Side-chain changes in an antibody against the vaccinia OPG067 BEN domain

The target was the BEN domain of vaccinia virus protein OPG067: EEDTLFIKQMVEQCVTSQELVEKVLKILFRDLFKSGEYKAYRYDDDVENGFIGLDTLKLNIVHDIVEPCMPVRRPVAKILCKEMVNKYFENPLHII

The starting binder was an antibody Fv: VH: EVQLVQSGAEVKKPGSSVKVSCKASGGSSKFHQDSWVRQAPGQGLEWMGVIIAQLGEIDYAQKFQGRVTITADESTSTAYMELSSLRSEDTAVYYCARRALDSWWEEIQYWGQGTLVTVSS VL: NFMLTQPHSVSESPGKTVTISCTRSSGDIGREFVQWYQQRPGSAPTTVIYRYYHRASGVPDRFSGSIDSSSNSASLTISGLKTEDEADYYCQSLDRSIFSFVFGGGTKLTVL

Computed backbone of the complex, before any changes:
């Protein structure tokens, strides 16, 4: 949003959409990952399982960066992006 | 890695229909996009449509809208493309191709071997 | 709605470099990624370049991709040409306005 050139360079460096999502998440939610608090967060609020929903403004930025890069319709891109966000917050390992 | 194996060659009469199958083996992606692409003799590649079976999403190229039906059976890992009201210009090799949507290698496509469909009287 | 235009054929000698162009008729080439496919006679296509620049697994580093905003085109460059590079090459991009995967007309590469 703030630095279009930086975002463009980041998109060019990534090989897969999962890699792009992870890189964007690390930047936008850096404090959660540094503190370890990410473990308590998921895409949506989930009171039953004790998870706090992620900041919707930051999530909108994730969607705006990632969705144009995916070769699918917007509603599908949104679903896939959400899956990738939750996958990363559940297990923030780059490679298994 | 994914292997895509298609059904065998077919000879059809004008006005009839053909249904080509594409069975997948291997791979671990949760979501994938299966496209159908055809190639008439001596011609280029032409996209026909796509399915994301796990999400129930289907798109058809406008040229084939109304004549093509793409389906999938997740229990057998098989996608299908049916083309109706066949004409001689539908003579082509029909390919299925898969893109993983949620893996580290999502931009890499796998192609089936192709199915020759010949439409003649 | 856009088309992708490629030269019908190109030829060059072994060891030399060839560039195959892919020109987008409307809208910016930089808006939707371009893929490149190789199709040898009698075979299914295979991916050589995706997302403008990235080589698919197993593709030699003598294959490279680029884009040029001024000519609104993508290019596939093959250096150190080998006879095995003789094939048809297709560019492909997504027309998001009508959700259609658009292929270029294809370029026959002859290595003489």
């Amino acid at each position: 949003e703030e630095d279009t050139l930086f975002i463009k360079q980041m998109v060019e460096q990534c090989v897969t959409s999962q890699e792009l999502v992870e890189k964007v998440l690390k930047i936008l939610f850096r404090d959660l990952f540094k503190s370890g608090e990410y473990k308590a967060y998921r895409y949506d609020d989930d009171v039953e399982n004790g998870f706090i929903g992620l900041d919707t403004l930051k999530l909108n930025i994730v969607h705006d960066i990632v969705e144009p890069c995916m070769p699918v319709r917007r509603p599908v891109a949104k679903i896939l992006c959400k899956e990738m966000v939750n996958k990363y917050f559940e297990n923030p390992l780059h490679i298994i | 890695e994914v292997q895509l194996v298609q059904s065998g060659a077919e000879v059809k009469k004008p006005g009839s229909s053909v249904k080509v199958s594409c069975k997948a083996s291997g791979g671990s992606s949760k979501f994938h996009q299966d496209s159908w692409v055809r190639q008439a003799p001596g011609q280029g590649l032409e996209w026909m449509g796509v399915i994301i079976a796990q999400l129930g999403e289907i798109d058809y190229a406008q040229k084939f809208q109304g004549r093509v039906t793409i389906t999938a059976d997740e229990s057998t890992s098989t996608a299908y493309m049916e083309l109706s009201s066949l004409r001689s210009e539908d003579t082509a090799v029909y390919y299925c191709a898969r893109r993983a949507l949620d893996s580290w290698w999502e931009e890499i496509q796998y192609w089936g071997q192709g199915t020759l469909v010949t439409v003649s009287s | 709605n856009f088309m992708l235009t490629q030269p019908h054929s190109v030829s060059e000698s072994p060891g030399k470099t060839v560039t195959i162009s892919c020109t987008r008729s409307s809208g910016d080439i930089g808006r939707e990624f371009v893929q490149w496919y190789q199709q040898r006679p009698g075979s299914a296509p295979t991916t050589v370049i995706y997302r403008y620049y990235h080589r698919a697994s197993g593709v030699p580093d003598r294959f490279s991709g680029s884009i040029d905003s001024s000519s609104n085109s993508a290019s596939l460059t093959i250096s150190g040409l080998k006879t095995e590079d003789e094939a048809d090459y297709y560019c492909q991009s997504l027309d998001r306005s009508i959700f259609s995967f658009v292929f270029g007309g294809g370029t026959k590469l002859t290595v003489l």

Heavy- and light-chain residues carry the prefixes H: and L:, and target residues have none. Numbering is sequential along each chain and follows no antibody scheme.

The site centered on Pro71 and Val72, in a target loop approached by both chains. The heavy chain also covered a helical face bearing Val76, Leu80 and Glu83, while CDR-L2 and CDR-H3 met the stretch from Glu12 to Ser17. All structures and outcomes here are predictions from a structural model, plausible but untested by experiment. Each step changed the best design so far, called the parent.

Step 1 set H:Leu101Val against the starting design, and the advantage in predicted binding went to the variant. The shorter CDR-H3 side chain kept Leu80 but lost Val72. Nearby, the H:Ser103 backbone gained a hydrogen bond to Thr16, H:Glu107 replaced H:Glu106 at Ser17, and H:Leu55 reached Leu80. The benefit may have come from this rearrangement more than from valine itself. The change was carried forward.

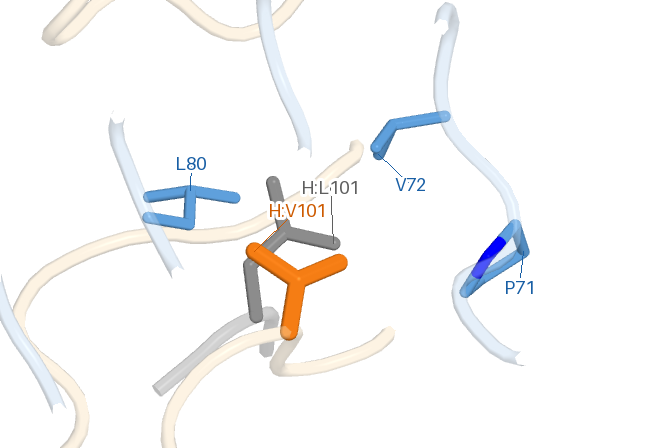
H:Leu101Val beside Pro71, Val72 and Leu80, with the old side chain gray, the new one orange and target residues blue. Only one of the repeated predictions is pictured each time, with dashes for its possible hydrogen bonds; the discussion ignores those that don't recur across predictions.

In step 2, H:Asp102Ile sent predicted affinity sharply down. The aspartate had only grazed Gln18, Met84 and Lys87, whereas isoleucine rested against Met84 and bonded to Ser17 through its backbone. However, H:Ser103 and H:Trp104 both lost backbone hydrogen bonds to Thr16, and the tryptophan shifted, suggesting that the new contact unsettled this version of the loop. The parent stayed.

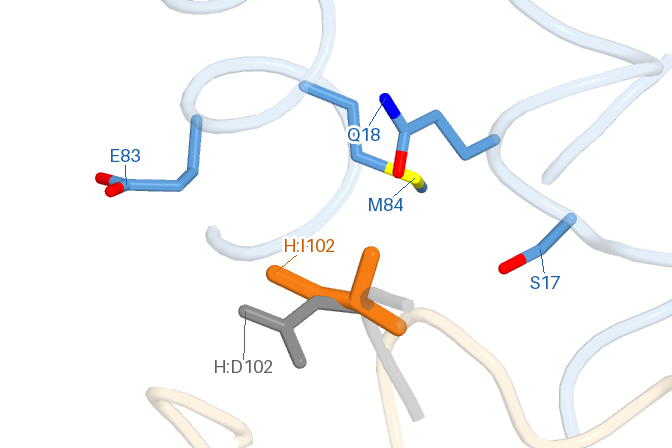
H:Asp102Ile with Ser17, Gln18, Glu83 and Met84.

Step 3 examined H:Glu57His, H:Asp102Ile, H:Trp104Asp and L:Tyr53Arg together, and modelled binding was enhanced. In CDR-H2, H:His57 touched Val76 as glutamate had. H:Ile102 lay against the hydrophobic Leu80 and Met84. H:Asp104 gave up the tryptophan's contacts with Thr16, Gln18, Glu19 and His94 for a salt bridge to Lys87, though it sat near the like-charged Glu22. In CDR-L2, L:Arg53 replaced a hydrogen bond to Glu12 with a salt bridge.

No single change could take the credit. The isoleucine that had hurt alone was accommodated here, perhaps because the bulky tryptophan nearby was gone. All four changes entered the parent.

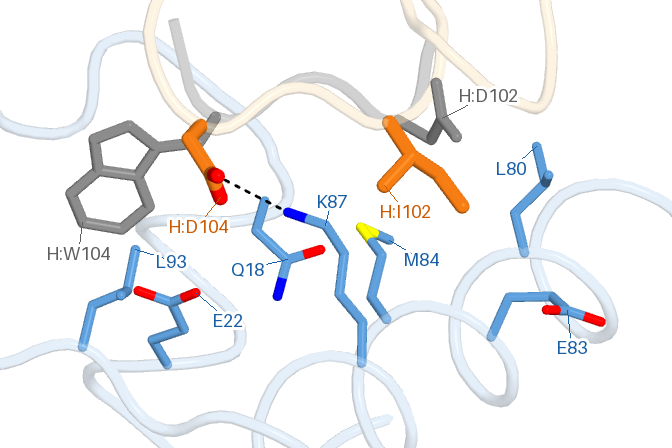
H:Trp104Asp and H:Asp102Ile among target residues including Glu22, Leu80, Met84 and Lys87.

Step 4 compared L:His54Lys with the parent, and predicted binding was a tie. This CDR-L2 histidine had hydrogen-bonded to the backbone of Glu12 and Cys14. Lysine bonded to that of Glu12 and Gln13 and still touched Val15, so it apparently filled a similar role, although the salt bridges to Glu12 and Glu83 disappeared. Histidine was retained.

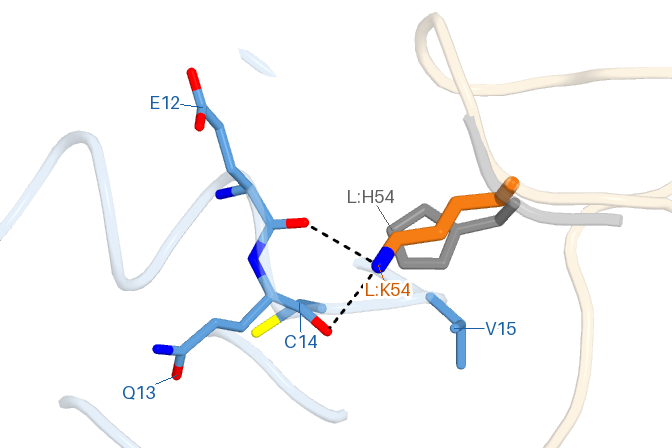
L:His54Lys along Glu12, Gln13, Cys14 and Val15.

With H:Phe31Tyr in step 5, predicted affinity went down. The CDR-H1 ring still lay on Leu80 and Glu83 and added a hydrogen bond to Glu83, but H:Ser103 and H:Glu107 lost contacts with Thr16. Those losses, or the cost of placing a hydroxyl beside a hydrophobic surface, may have outweighed the new bond. The change was dropped.

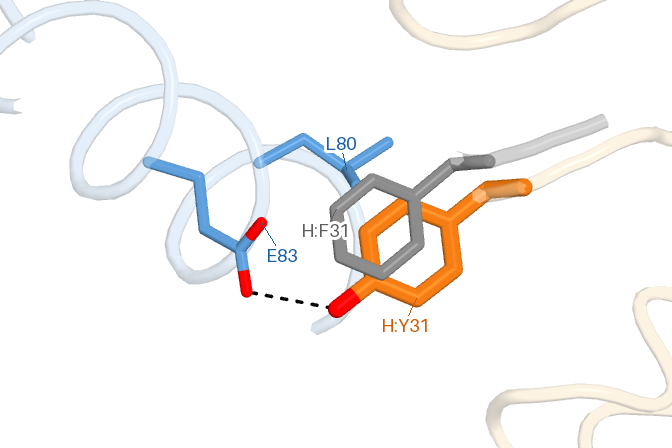
H:Phe31Tyr with Leu80 and Glu83.

Step 6 examined H:Val101Leu, which strengthened computed binding. Valine had reached only Leu80, while leucine spanned Pro71, Val72 and Leu80, linking the target's loop and helix. This reversed step 1, so neither residue was better in every setting. The changes since made at H:102 and H:104 may have let CDR-H3 benefit from the longer side chain. Leucine was carried forward.

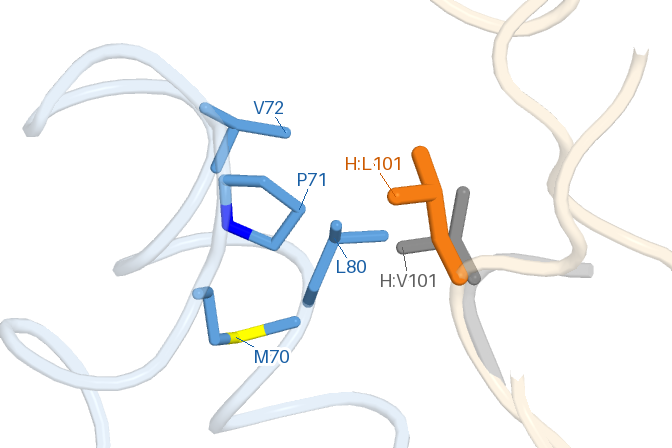
H:Val101Leu with Met70, Pro71, Val72 and Leu80.

In step 7, L:Phe33Ser and the parent came out even in predicted binding. The CDR-L1 phenylalanine had covered Val11 and Cys69, and serine made no lasting contact. Either the ring contributed little, or a new contact between H:Trp105 and Ile96 compensated. The parent stayed.

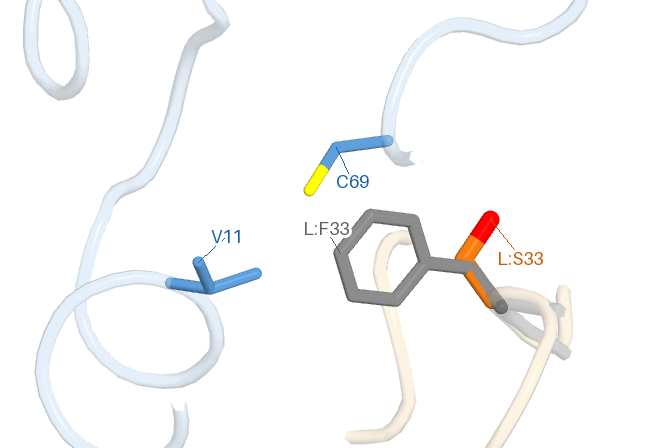
L:Phe33Ser with Val11 and Cys69.

H:Asp59Trp, in step 8, left predicted affinity flat. The CDR-H2 aspartate's salt bridge to Arg73 was lost, but tryptophan still lay against that residue. Aromatic rings can pair favorably with arginine, which might explain the even trade. The change was not kept.

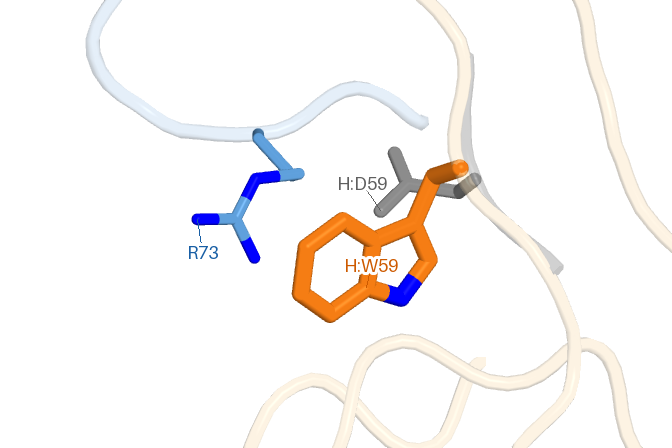
H:Asp59Trp beside Arg73.

Step 9 examined L:His54Trp, and modelled binding was essentially unaffected. Tryptophan preserved the histidine's contacts with Glu12, Gln13 and Val15 and added a bond to the Cys14 backbone, while L:Tyr50 lost Val15. As with lysine, a side chain able to donate a hydrogen bond and cover Val15 seemed sufficient. Histidine again remained.

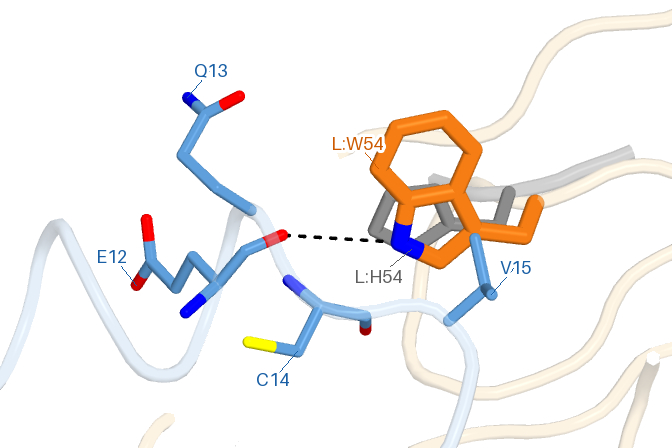
L:His54Trp along Glu12, Gln13, Cys14 and Val15.

Step 10 set H:Glu107Thr against the parent, and the predicted advantage went to the parent. Glutamate had leaned on Thr16 and hydrogen-bonded to both the backbone and side chain of Ser17. Threonine only brushed Val15 and Thr16, probably being too short to make those bonds. Glutamate stayed.

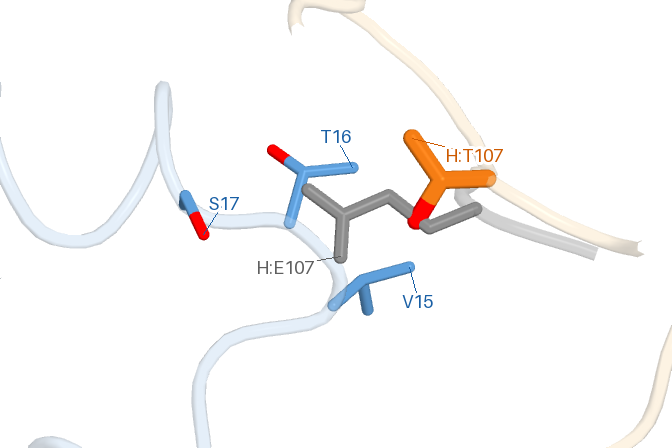
H:Glu107Thr with Val15, Thr16 and Ser17.

Step 11 combined H:Ile102Glu, L:Arg51His, L:Arg53His and L:Arg96Phe, and predicted affinity fell steeply. In the parent, H:Ile102 had covered Leu80 and Met84, L:Arg51 had engaged Cys14 through Thr16, L:Arg53 had paired with Glu12, and L:Arg96 had bonded to the backbone of Pro68, Met70 and Val72. The variant could not be placed reliably on the target, so its contacts offered no explanation. Putting a charge on a hydrophobic patch while removing several polar contacts was a plausible cause, but no one change could be blamed. All were discarded.

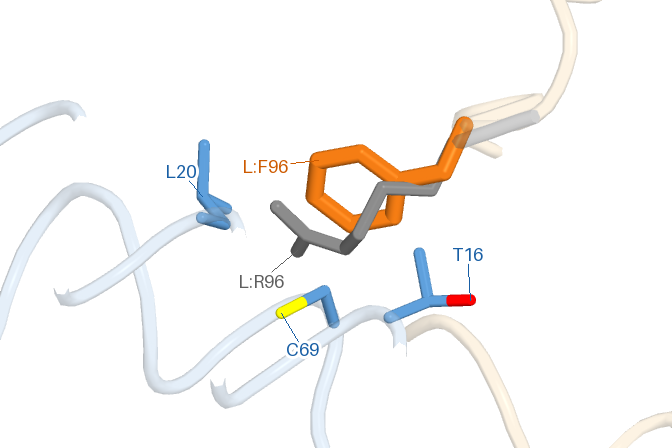
L:Arg96Phe with Thr16, Leu20 and Cys69, the parent overlaid on the variant's pose.

Step 12 examined L:Arg96Val, which left expected binding about the same. Valine made no stable contact, so the CDR-L3 arginine's bonds to Pro68, Met70 and Val72 vanished, and L:Phe99 also lost Pro71. H:Trp105 gained Ile96, but the contacts did not clearly explain the tolerance. A well-connected residue can evidently be dispensable. The parent stayed.

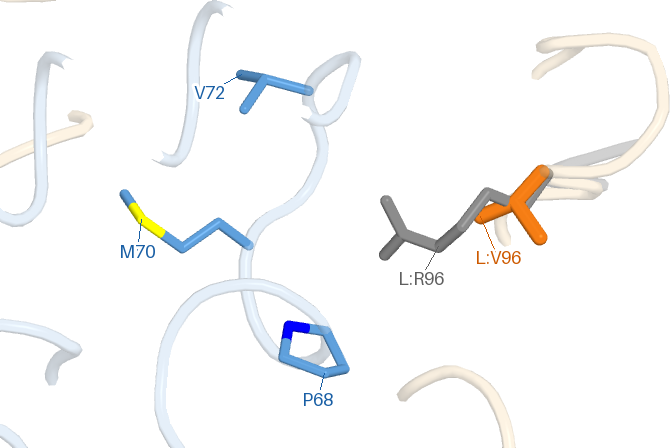
L:Arg96Val with Pro68, Met70 and Val72.

In step 13, H:Ile52Met tied with the parent in predicted binding. The CDR-H2 isoleucine had scarcely reached Val72 and Val76, whereas methionine settled against Val76 and Leu80. Elsewhere, H:Asp104 gained His94, but L:Arg96 came near the like-charged Arg74, possibly offsetting the added contact. The change was not kept.

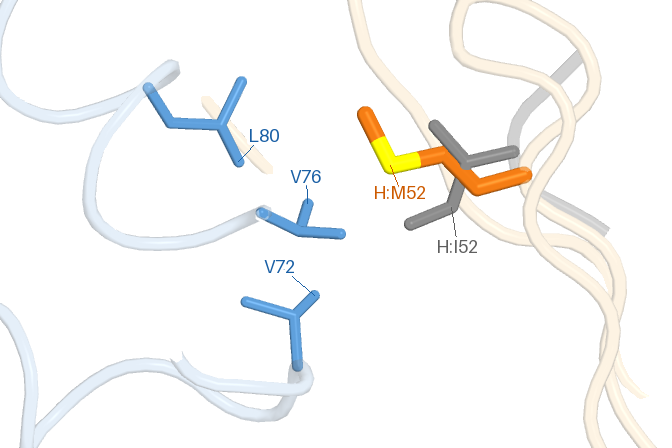
H:Ile52Met with Val72, Val76 and Leu80.

Step 14 combined H:Gln33Ala, H:Arg99Ala, L:Arg31Ser and L:Arg53Lys, and predicted affinity dropped far below the parent's. The alanines removed the hydrogen bond from H:Gln33 to the Pro71 backbone and the contact of H:Arg99 with that proline. L:Lys53 still touched Glu12 but lacked the arginine's salt bridge and hydrogen bond, while L:31 had no regular contact in either form. H:Trp105 gained contacts around Pro71, but H:Leu101 lost Val72 and H:Ser103 lost Thr16. Disruption at Pro71 and Glu12 was a likely cause, though the changes were not separated. None was kept.

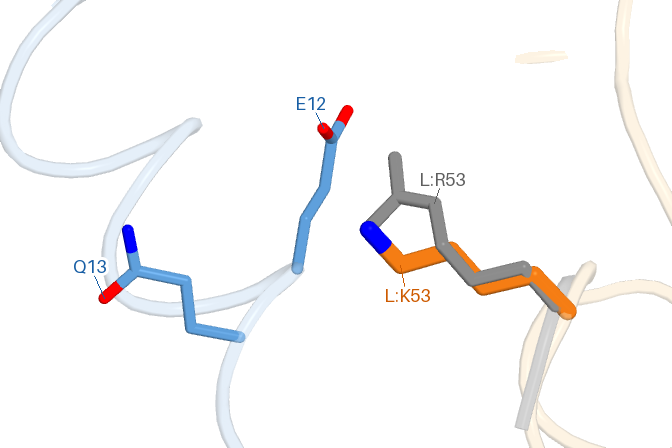
L:Arg53Lys with Glu12 and Gln13.

The best design overall was the parent from step 6, predicted to bind far better than the start. It carried H:Glu57His, H:Asp102Ile, H:Trp104Asp and L:Tyr53Arg: VH: EVQLVQSGAEVKKPGSSVKVSCKASGGSSKFHQDSWVRQAPGQGLEWMGVIIAQLGHIDYAQKFQGRVTITADESTSTAYMELSSLRSEDTAVYYCARRALISDWEEIQYWGQGTLVTVSS VL: NFMLTQPHSVSESPGKTVTISCTRSSGDIGREFVQWYQQRPGSAPTTVIYRYRHRASGVPDRFSGSIDSSSNSASLTISGLKTEDEADYYCQSLDRSIFSFVFGGGTKLTVL

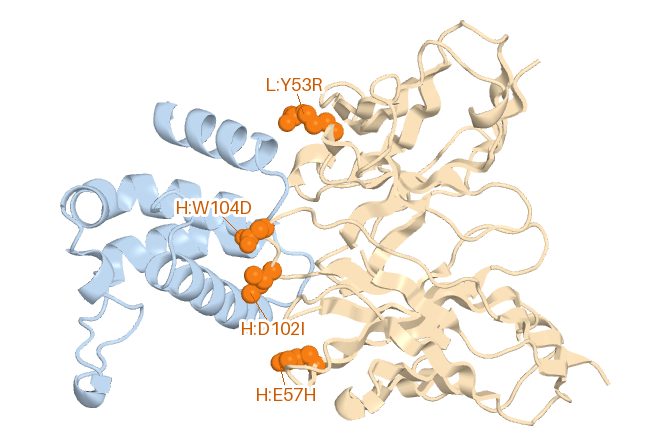
The final complex, with the target pale blue, the binder pale orange and side chains that differ from the start as orange spheres.

The predictions favored hydrophobic side chains over Leu80 and Met84, supplied by H:Phe31, H:Leu101 and H:Ile102, although the last two were favored only alongside the other retained changes. They also favored a long hydrogen-bond acceptor at H:107 for Ser17. The best design paired H:Asp104 with Lys87 and L:Arg53 with Glu12, and held Pro71 with H:Gln33 and H:Arg99, all positions tested only in groups. L:Leu94, L:Phe99 and L:Phe101 completed the enclosure of Pro71 but were never varied.

Positions H:52, H:59, L:33, L:54 and L:96 tolerated the single changes tried, without predicted gain. The predictions argued against adding a hydroxyl at H:31, shortening H:107, introducing H:Ile102 on its own, or removing several contacts around Pro71 and Glu12 at once.